# Redesigning a minibinder for a Ligilactobacillus DUF3013 protein

The target is a DUF3013 domain-containing protein from Ligilactobacillus.

Target sequence: MKKQSLIDYLDDGVQNLDFDGTLAWNWLKHERAFELEMEFYVENQNGHKIIDLDDTESVEPIITFDDAILLYDQTKPFDFDQEDYLVTLGFNGKKGWTKGKTDAFLDVLQDTLDNGESDLLDFVSDDSIQTFNLKWDEVEFQKQLEARKDETQQLNYPKF

Starting binder: DVLMSAASANGIRVRLYEEGDERFVRLEDADGDVEEVSFPARDRRRVLAQQNFDDVRYIVRVRR

A model of the two together, with the target as the first chain:
């Protein structure tokens, strides 16, 4: 029986999530990392002007919000800024993750996406809500890790 | 401390700055009128902030 790779399991898992936006993996082979790009869309109902801090002012019919998650080889970490990511999670070189950890990640990710879509809609619909951002529930992630500790099948990182 | 600064095409200056455990998105026009919104510093730089300024509703998209 062939072992399923971590990236194959993650790619399948992400494709099965319930999300109206865009999810994409970027495989950083030299860094031994996977980067999940998440892009949310919401209608610009009130014609707000959009300012990017490193860009120009615009009016967009669809407001986009993006964020990212990094999975990295903790035995050979590369230099990355944690503020670029919603969460950064390590794997132990070629061992990758257990099925339990990977399923826990996907479960918390689904909740993150659900809450994000709901909160973004609330933000654009209610002027009294001043800010929006995604939130990763680390407490729930640890709870799910413990609940799945008996799911020990290894999902390996591909050879490097 | 000012973390990021940008100027808009309409002479509005936008700044992201941090004071204590809060971060602020501040809009300032050429006349010195100011509006700002705060959020916890732990929310990082991936945030949308909205505010009225000069009868226009703005969404500032804080990005890397």

All structures and binding outcomes here are computed, not measured.

## A49Y and R63Q

The binder's A49, on strand 5, grazes target F123, Q130 and T131, while its loop residue R63 forms a salt bridge with target D52. Is the A49Y/R63Q variant predicted to be affinity-enhancing, affinity-reducing or neutral?

Result: Neutral, so the starting design remains the running best. Y49 makes no more contact than alanine. Q63 trades the salt bridge for a hydrogen bond to the backbone of target D66, perhaps an even exchange.

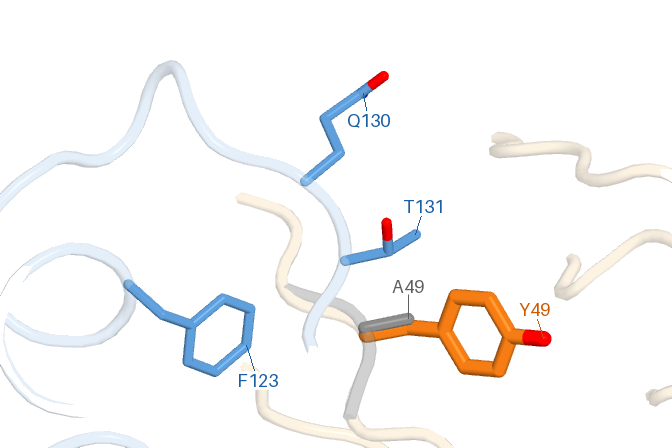
A49Y beside target F123, Q130 and T131, with the old side chain gray, the new one orange and target residues blue. These views use one predicted model apiece and draw its polar contacts as dashes; the discussion ignores those that don't recur across predictions.

## A6G and R44L

On binder strand 1, A6 rests against target L53. Loop residue R44 pairs with target D67, hydrogen-bonds to the Y85 backbone and touches L86. Is the A6G/R44L variant predicted to be a stronger binder?

Result: No, far weaker. No reliable bound arrangement emerges. Glycine may cost packing and strand stability, and leucine cannot make arginine's polar contacts, but neither change is isolated.

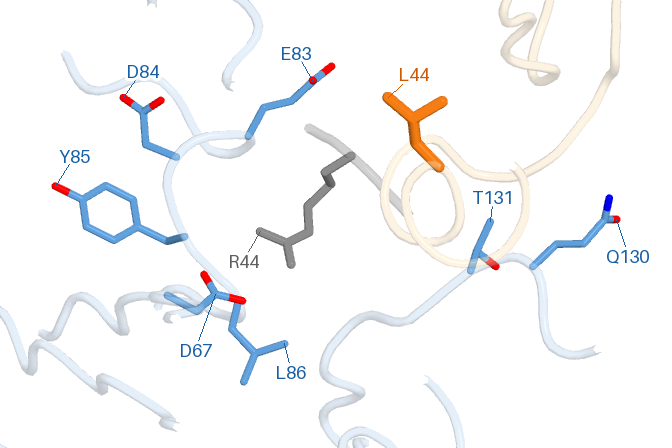
R44L laid onto the earlier design's pose, near target D67, Y85 and L86.

## D43S and R45V

In the same binder loop, D43 brushes target N133, and R45 forms salt bridges with target D81 and E83. Is D43S/R45V likely to harm binding?

Result: Yes, it is predicted to be very harmful. S43 has no lasting contact, and V45 lies loosely by target I51, D52 and L53, suggesting a shifted binder. Removing the positive charge that faces an acidic patch is a plausible cause.

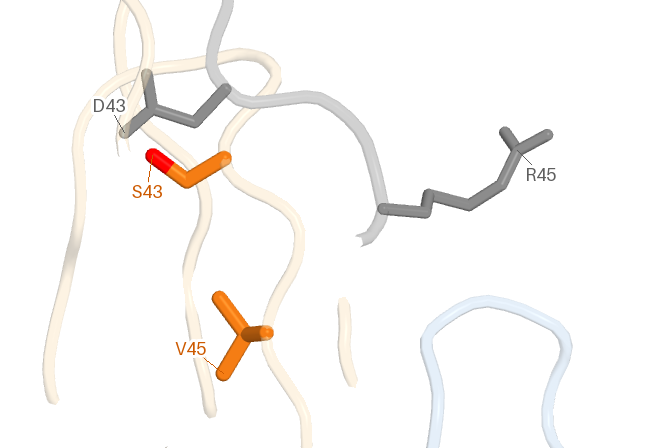
R45V and D43S, with the old binder laid onto the new pose.

## S38N and V60W

Binder S38, on strand 4, just reaches target T131, and V60, on strand 6, sits against target L53. Would the S38N/V60W variant lose grip?

Result: Yes, its grip is predicted to loosen. N38 stays peripheral. W60 touches target I51 as well as L53, but binder Q50 loses its hydrogen bond to target H48 and its packing against Q130. The bulky ring may disturb the fit farther along the interface.

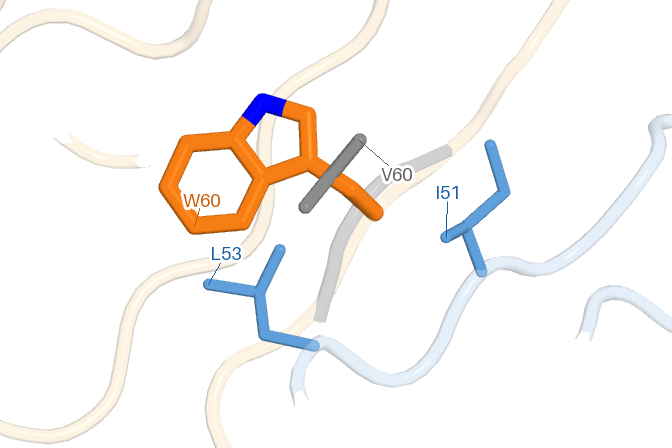
V60W with target I51 and L53.

## A49V and R57P

Binder A49 lies at the fringe of target F123, Q130 and T131. On strand 6, R57 pairs backbones with target K49, leans on H48 and forms a salt bridge with D127. Is A49V/R57P tolerated without loss of affinity?

Result: Yes, and predicted affinity even improves, so both changes enter the running best. P57 keeps the H48 and K49 contacts and releases D127, against which binder Q50 now packs. V49 remains marginal, while binder Q51 gains a hydrogen bond to target Q130. Valine's preference for strands and proline's rigidity could each steady the bound shape.

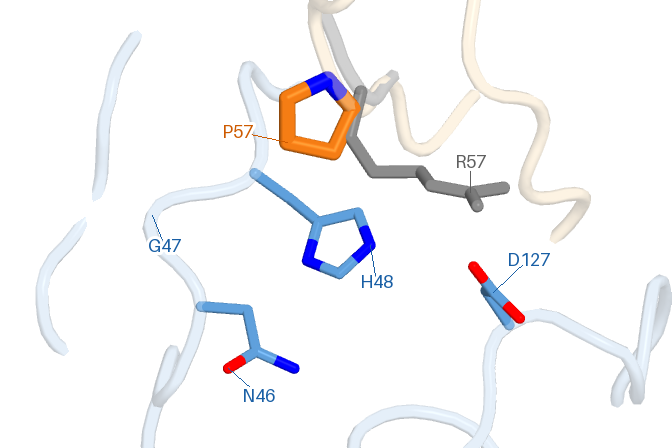
R57P with target N46, G47, H48 and D127.

## A9N, Q50L and R61Y

Binder loop residue A9 skims target E57. On strand 5, Q50 hydrogen-bonds to target H48 and the backbones of F123, D126 and I129. On strand 6, R61 pairs with target D52 and hydrogen-bonds to T64. Should we expect A9N/Q50L/R61Y to enhance affinity, reduce it or leave it alone?

Result: Predicted affinity is sharply reduced. N9 stays marginal, and Y61 turns to target F65 and D66. L50 retains its packing, but its side chain cannot hydrogen-bond, which probably explains part of the loss.

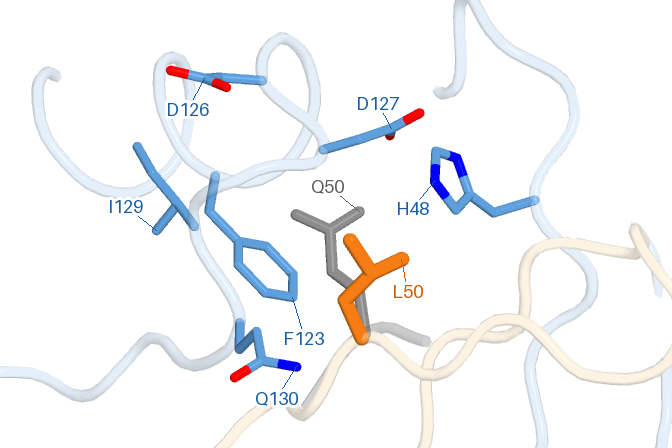
Q50L among target H48, F123, D126 and I129.

## V49N and Q51L

On binder strand 5, V49 lightly meets target F123, Q130 and T131, and Q51 hydrogen-bonds to Q130. Does V49N/Q51L make a stronger binder?

Result: No, the prediction is far weaker binding, with no dependable placement on the target. Asparagine suits strands less well than valine, and leucine lacks glutamine's amide, so either could undermine this strand's attachment.

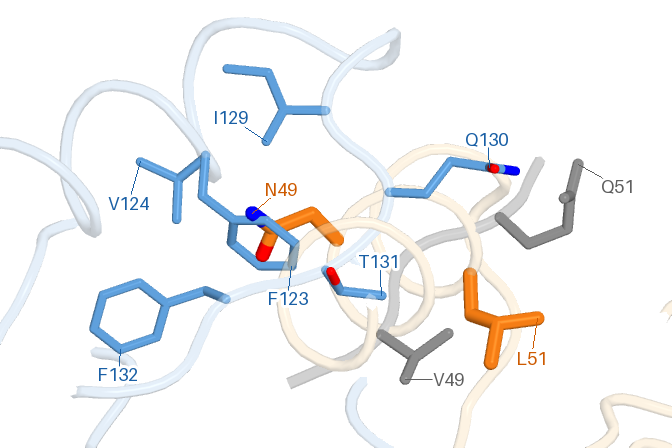
V49N and Q51L laid onto the earlier design's pose, near target F123, Q130 and T131.

## I12V and R46Q

Binder I12, on strand 2, makes no consistent target contact. Loop residue R46 lies against target F65 and D67 and hydrogen-bonds to the D66 backbone. Is I12V/R46Q likely to be harmful?

Result: No, it is predicted to be neutral, and the running best is unchanged. V12 stays out of contact, and Q46 preserves the F65 and D66 interactions. Binder R45 picks up a salt bridge to target D67, possibly covering for its neighbor.

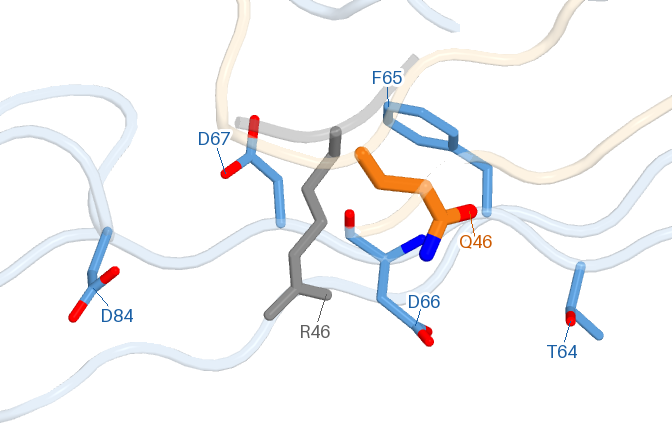
R46Q with target F65, D66 and D67.

## Q51K, Y58H and R61Y

Binder Q51 hydrogen-bonds to target Q130. On strand 6, Y58 covers target K49 and I51, while R61 engages D52 and T64. If the Q51K/Y58H/R61Y variant were made, would it lose grip?

Result: Yes, its modelled grip loosens. K51 loses the hydrogen bond, H58 no longer reaches I51, and Y61 exchanges the salt bridge and T64 bonds for contacts with target F65 and D66. These gains apparently fail to cover the losses.

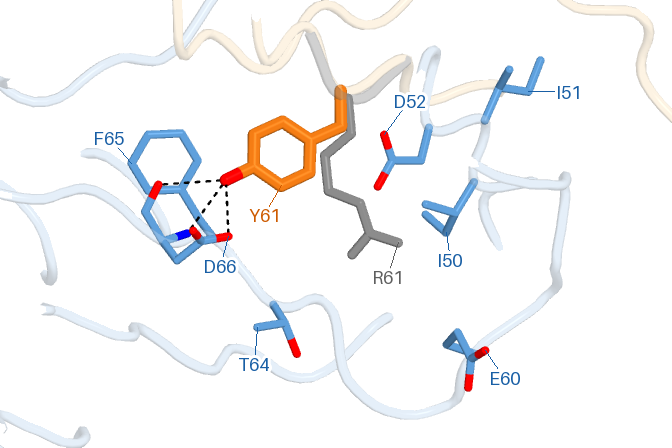
R61Y with target D52, T64, F65 and D66.

## L48F, V49L and R61A

On binder strand 5, L48 nestles among target F65, F123 and F132, with V49 at the interface's edge. Binder R61 holds target D52 and T64. Is L48F/V49L/R61A tolerated?

Result: No, much of the predicted affinity is lost. F48 additionally reaches target I63 and L120, L49 meets T131, and A61 gives up arginine's polar bonds. Binder Q50 and Q51 both lose interactions with target Q130, so the larger side chains may displace strand 5. More contact need not mean a better fit.

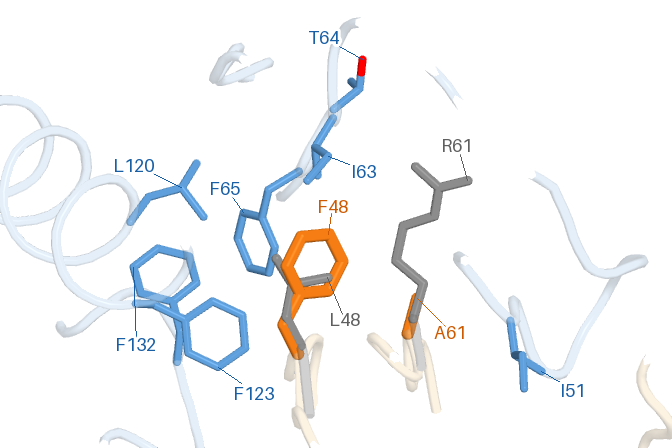
L48F and R61A with target I51, I63, F65, L120, F123 and F132.

## L16Q and P57H

Binder L16, on strand 2, presses against target L53, and P57 contacts target H48 and K49. Is L16Q/P57H affinity-enhancing, affinity-reducing or neutral?

Result: Strongly affinity-reducing, by prediction. Both new residues keep the same partners, so their direct contacts do not explain it. A polar amide may suit L53 poorly, and losing proline may matter: binder Q50 stops packing against target D127, and Q51 releases target Q130.

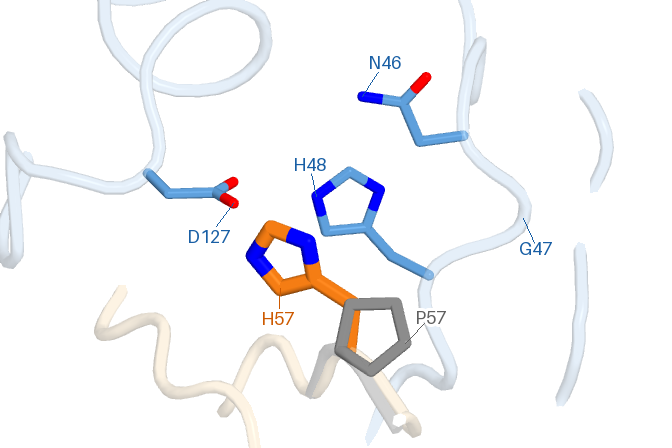
P57H with target N46, G47, H48 and D127.

## R46L and Q50Y

Binder R46 lies along target F65, D66 and D67, while Q50 ties target H48 to the backbones of F123, D126 and I129. Is the R46L/Q50Y variant a stronger binder?

Result: No, it is computed to be far weaker. L46 loses the hydrogen bond to D66. Y50 bonds to target D127 but abandons glutamine's side-chain network, and binder Q51 and N52 lose their bonds too. Tyrosine probably cannot imitate a compact amide that both donates and accepts hydrogen bonds.

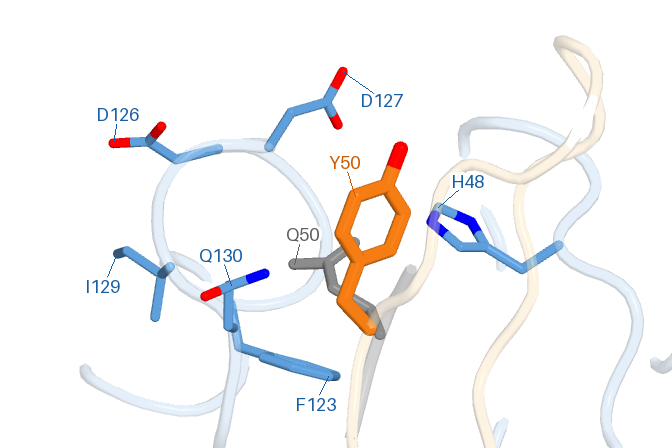
Q50Y among target H48, F123, D127 and Q130.

## S5E and R61V

Binder S5, on strand 1, only grazes target L53 and D55. Binder R61 pairs backbones with target I51, besides bonding to D52 and T64. Is S5E/R61V likely to hurt binding?

Result: No, the prediction is neutral, and neither change is kept. E5 remains peripheral. V61 loses the salt bridge and T64 bonds but extends backbone pairing to target L53, which may compensate.

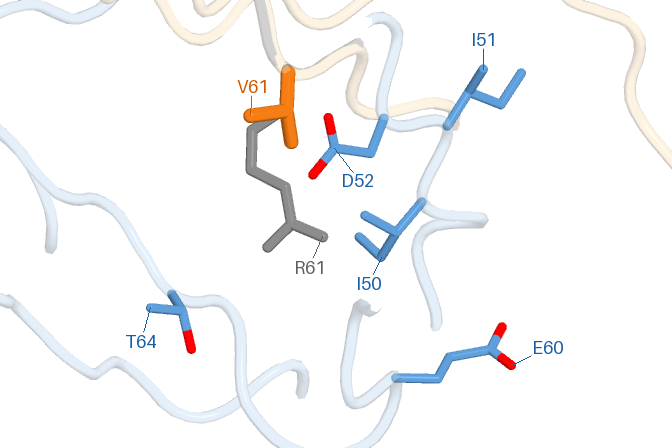
R61V with target I51, D52 and T64.

## A9R and V60Y

Binder A9 hardly reaches target E57, and V60 rests on target L53. Would the A9R/V60Y variant lose grip?

Result: Yes, its grip is expected to loosen greatly. R9 forms no salt bridge with E57. Y60 adds contact with target I51, while binder Q51 loses its bond to target Q130. As with tryptophan, a large ring at position 60 may unsettle the interface.

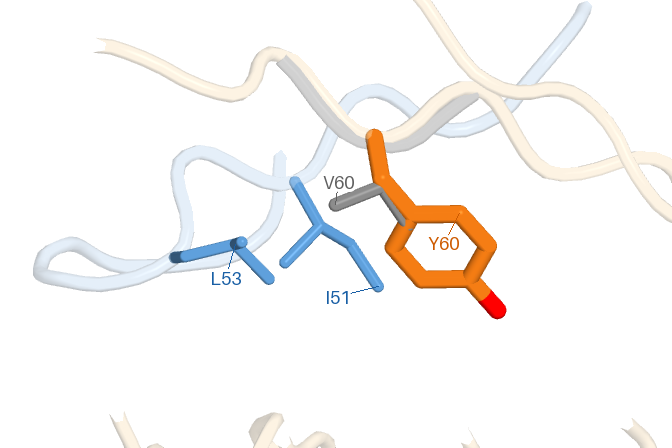
V60Y with target I51 and L53.

## V60S and R61L

These neighbors on binder strand 6 have different partners: V60 touches target L53, and R61 engages I51, D52 and T64. Is V60S/R61L tolerated without loss of affinity?

Result: No, predicted affinity falls. L61 makes the same contacts as the tolerated V61, whereas S60 leaves L53 and only brushes I51. That points toward lost hydrophobic packing at position 60, though binder Q51 and N52 also lose hydrogen bonds.

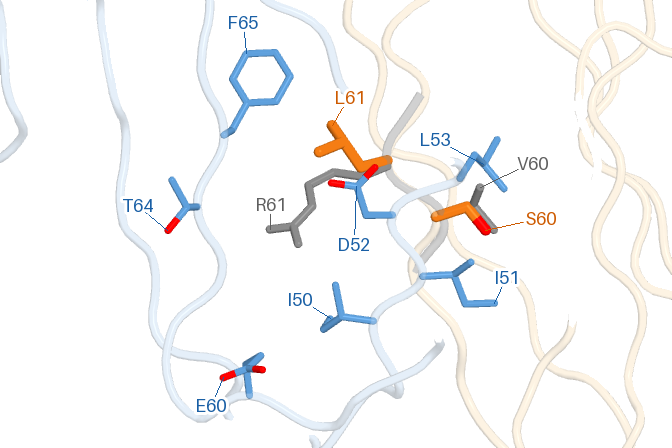
R61L and V60S with target I51, D52, L53 and T64.

## F39H, R46Q and Y58R

Binder F39, on strand 4, lightly touches target T131 in the running best. Binder R46 lies against target F65 and D67, and Y58 against target K49 and I51. Does F39H/R46Q/Y58R enhance, reduce or preserve affinity?

Result: It greatly reduces predicted affinity, and no convincing complex forms. Since R46Q is tolerated alongside I12V, suspicion falls on the aromatic replacements. R58, for instance, could put a positive charge beside the target's positive K49.

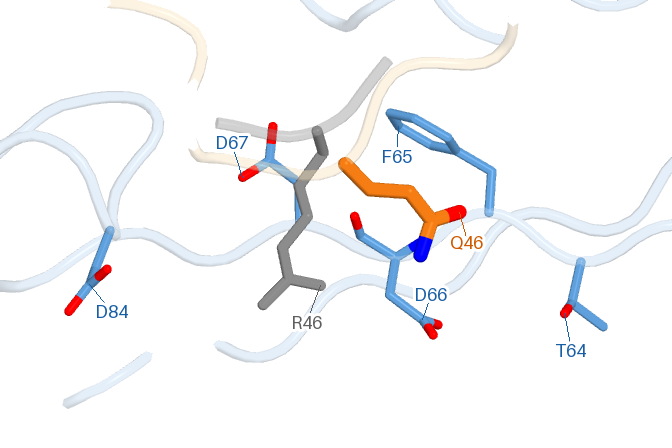
R46Q near target F65, D66 and D67.

## A6L and R46Q

Binder A6 tucks against target L53, and R46 contacts target F65, D66 and D67. Is the A6L/R46Q variant a stronger binder?

Result: No, it is predicted to be weaker. Q46 behaves as in the neutral I12V/R46Q variant, with binder R45 again taking over D67. L6 has no stable target contact, suggesting that leucine does not fit where alanine does.

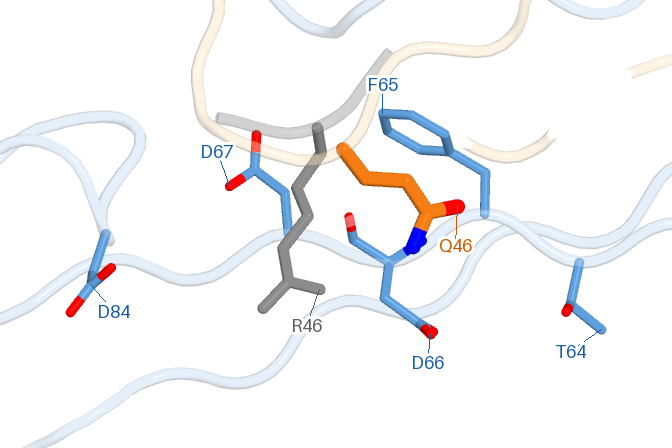
R46Q beside target T64, F65, D66, D67 and D84.

## D43N, R44G and R61V

In the running best, binder D43 skims target N133 and K135, and R44 now only grazes target E83. Binder R61 still bonds to target D52 and T64. Is D43N/R44G/R61V likely to be harmful?

Result: No, it is predicted to be beneficial, and all three changes join the running best. N43 packs against and hydrogen-bonds to target N133, G44 makes no lasting contact, and V61 pairs backbones with target I51 and L53. Because R61V is neutral alongside S5E, the loop changes may contribute, perhaps with flexible glycine helping N43 into place. No change is tested alone.

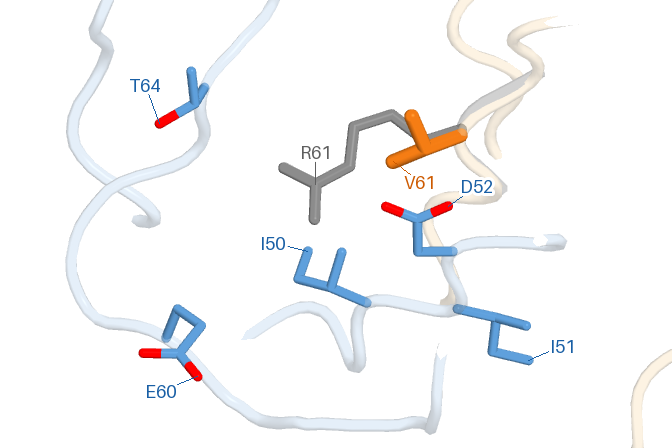
R61V beside target I50, I51, D52, E60 and T64.

## E18R, R42E and Q50N

Binder E18, on strand 2, and loop residue R42 have no regular target partners. Binder Q50 bonds to target H48 and the backbones of F123, D126 and I129. Would the E18R/R42E/Q50N variant lose grip?

Result: Yes, its predicted grip loosens. R18 and E42 remain out of contact. N50 keeps the bonds to F123 and I129 but loses H48 and D126, suggesting that asparagine has suitable chemistry but too little reach.

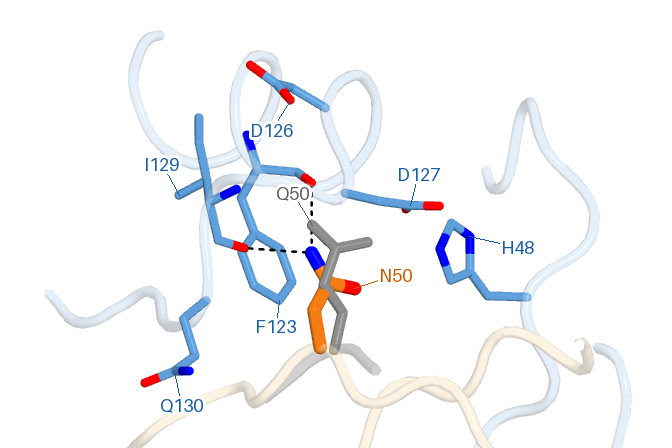
Q50N among target H48, F123, D126 and I129.

## The overall best design

The best design carries D43N, R44G, A49V, R57P and R61V. It is predicted to bind far better than the start, and its interface is modelled with confidence.

Final binder: DVLMSAASANGIRVRLYEEGDERFVRLEDADGDVEEVSFPARNGRRVLVQQNFDDVPYIVVVRR

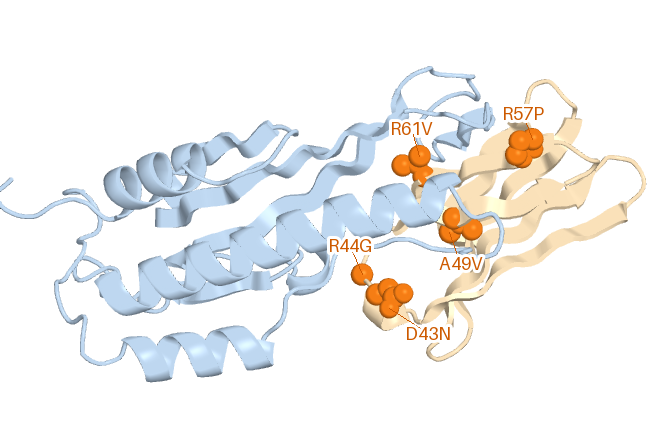
The final complex, with the target pale blue, the binder pale orange and side chains that differ from the start as orange spheres.

## What does this target want from a binder?

The predictions favor backbone pairing, with binder strand 6 running along target K49, I51 and L53, and strand 5 along target Q130 and F132. Proline at binder position 57 and valine at 49 and 61 suit this arrangement, and a salt bridge from 61 appears dispensable.

On strand 5, they favor glutamine at 50 for its reach and hydrogen bonding, supported by Q51 and N52, and leucine at 48 against target F65, F123 and F132. Around target I51 and L53, they favor nonpolar side chains of fitting size, namely binder A6, L16 and V60, with Y58 spanning target K49 and I51. In the binder's loop, they favor an amide at 43 facing target N133 and arginine at 45 facing the acidic D81, E83 and D84.

Because the changes come in groups, individual preferences remain inferences. The predictions disfavor variants that replace binder Q50, remove R45's charge, resize A6, put large rings at 48 or 60, or set polar side chains against target L53.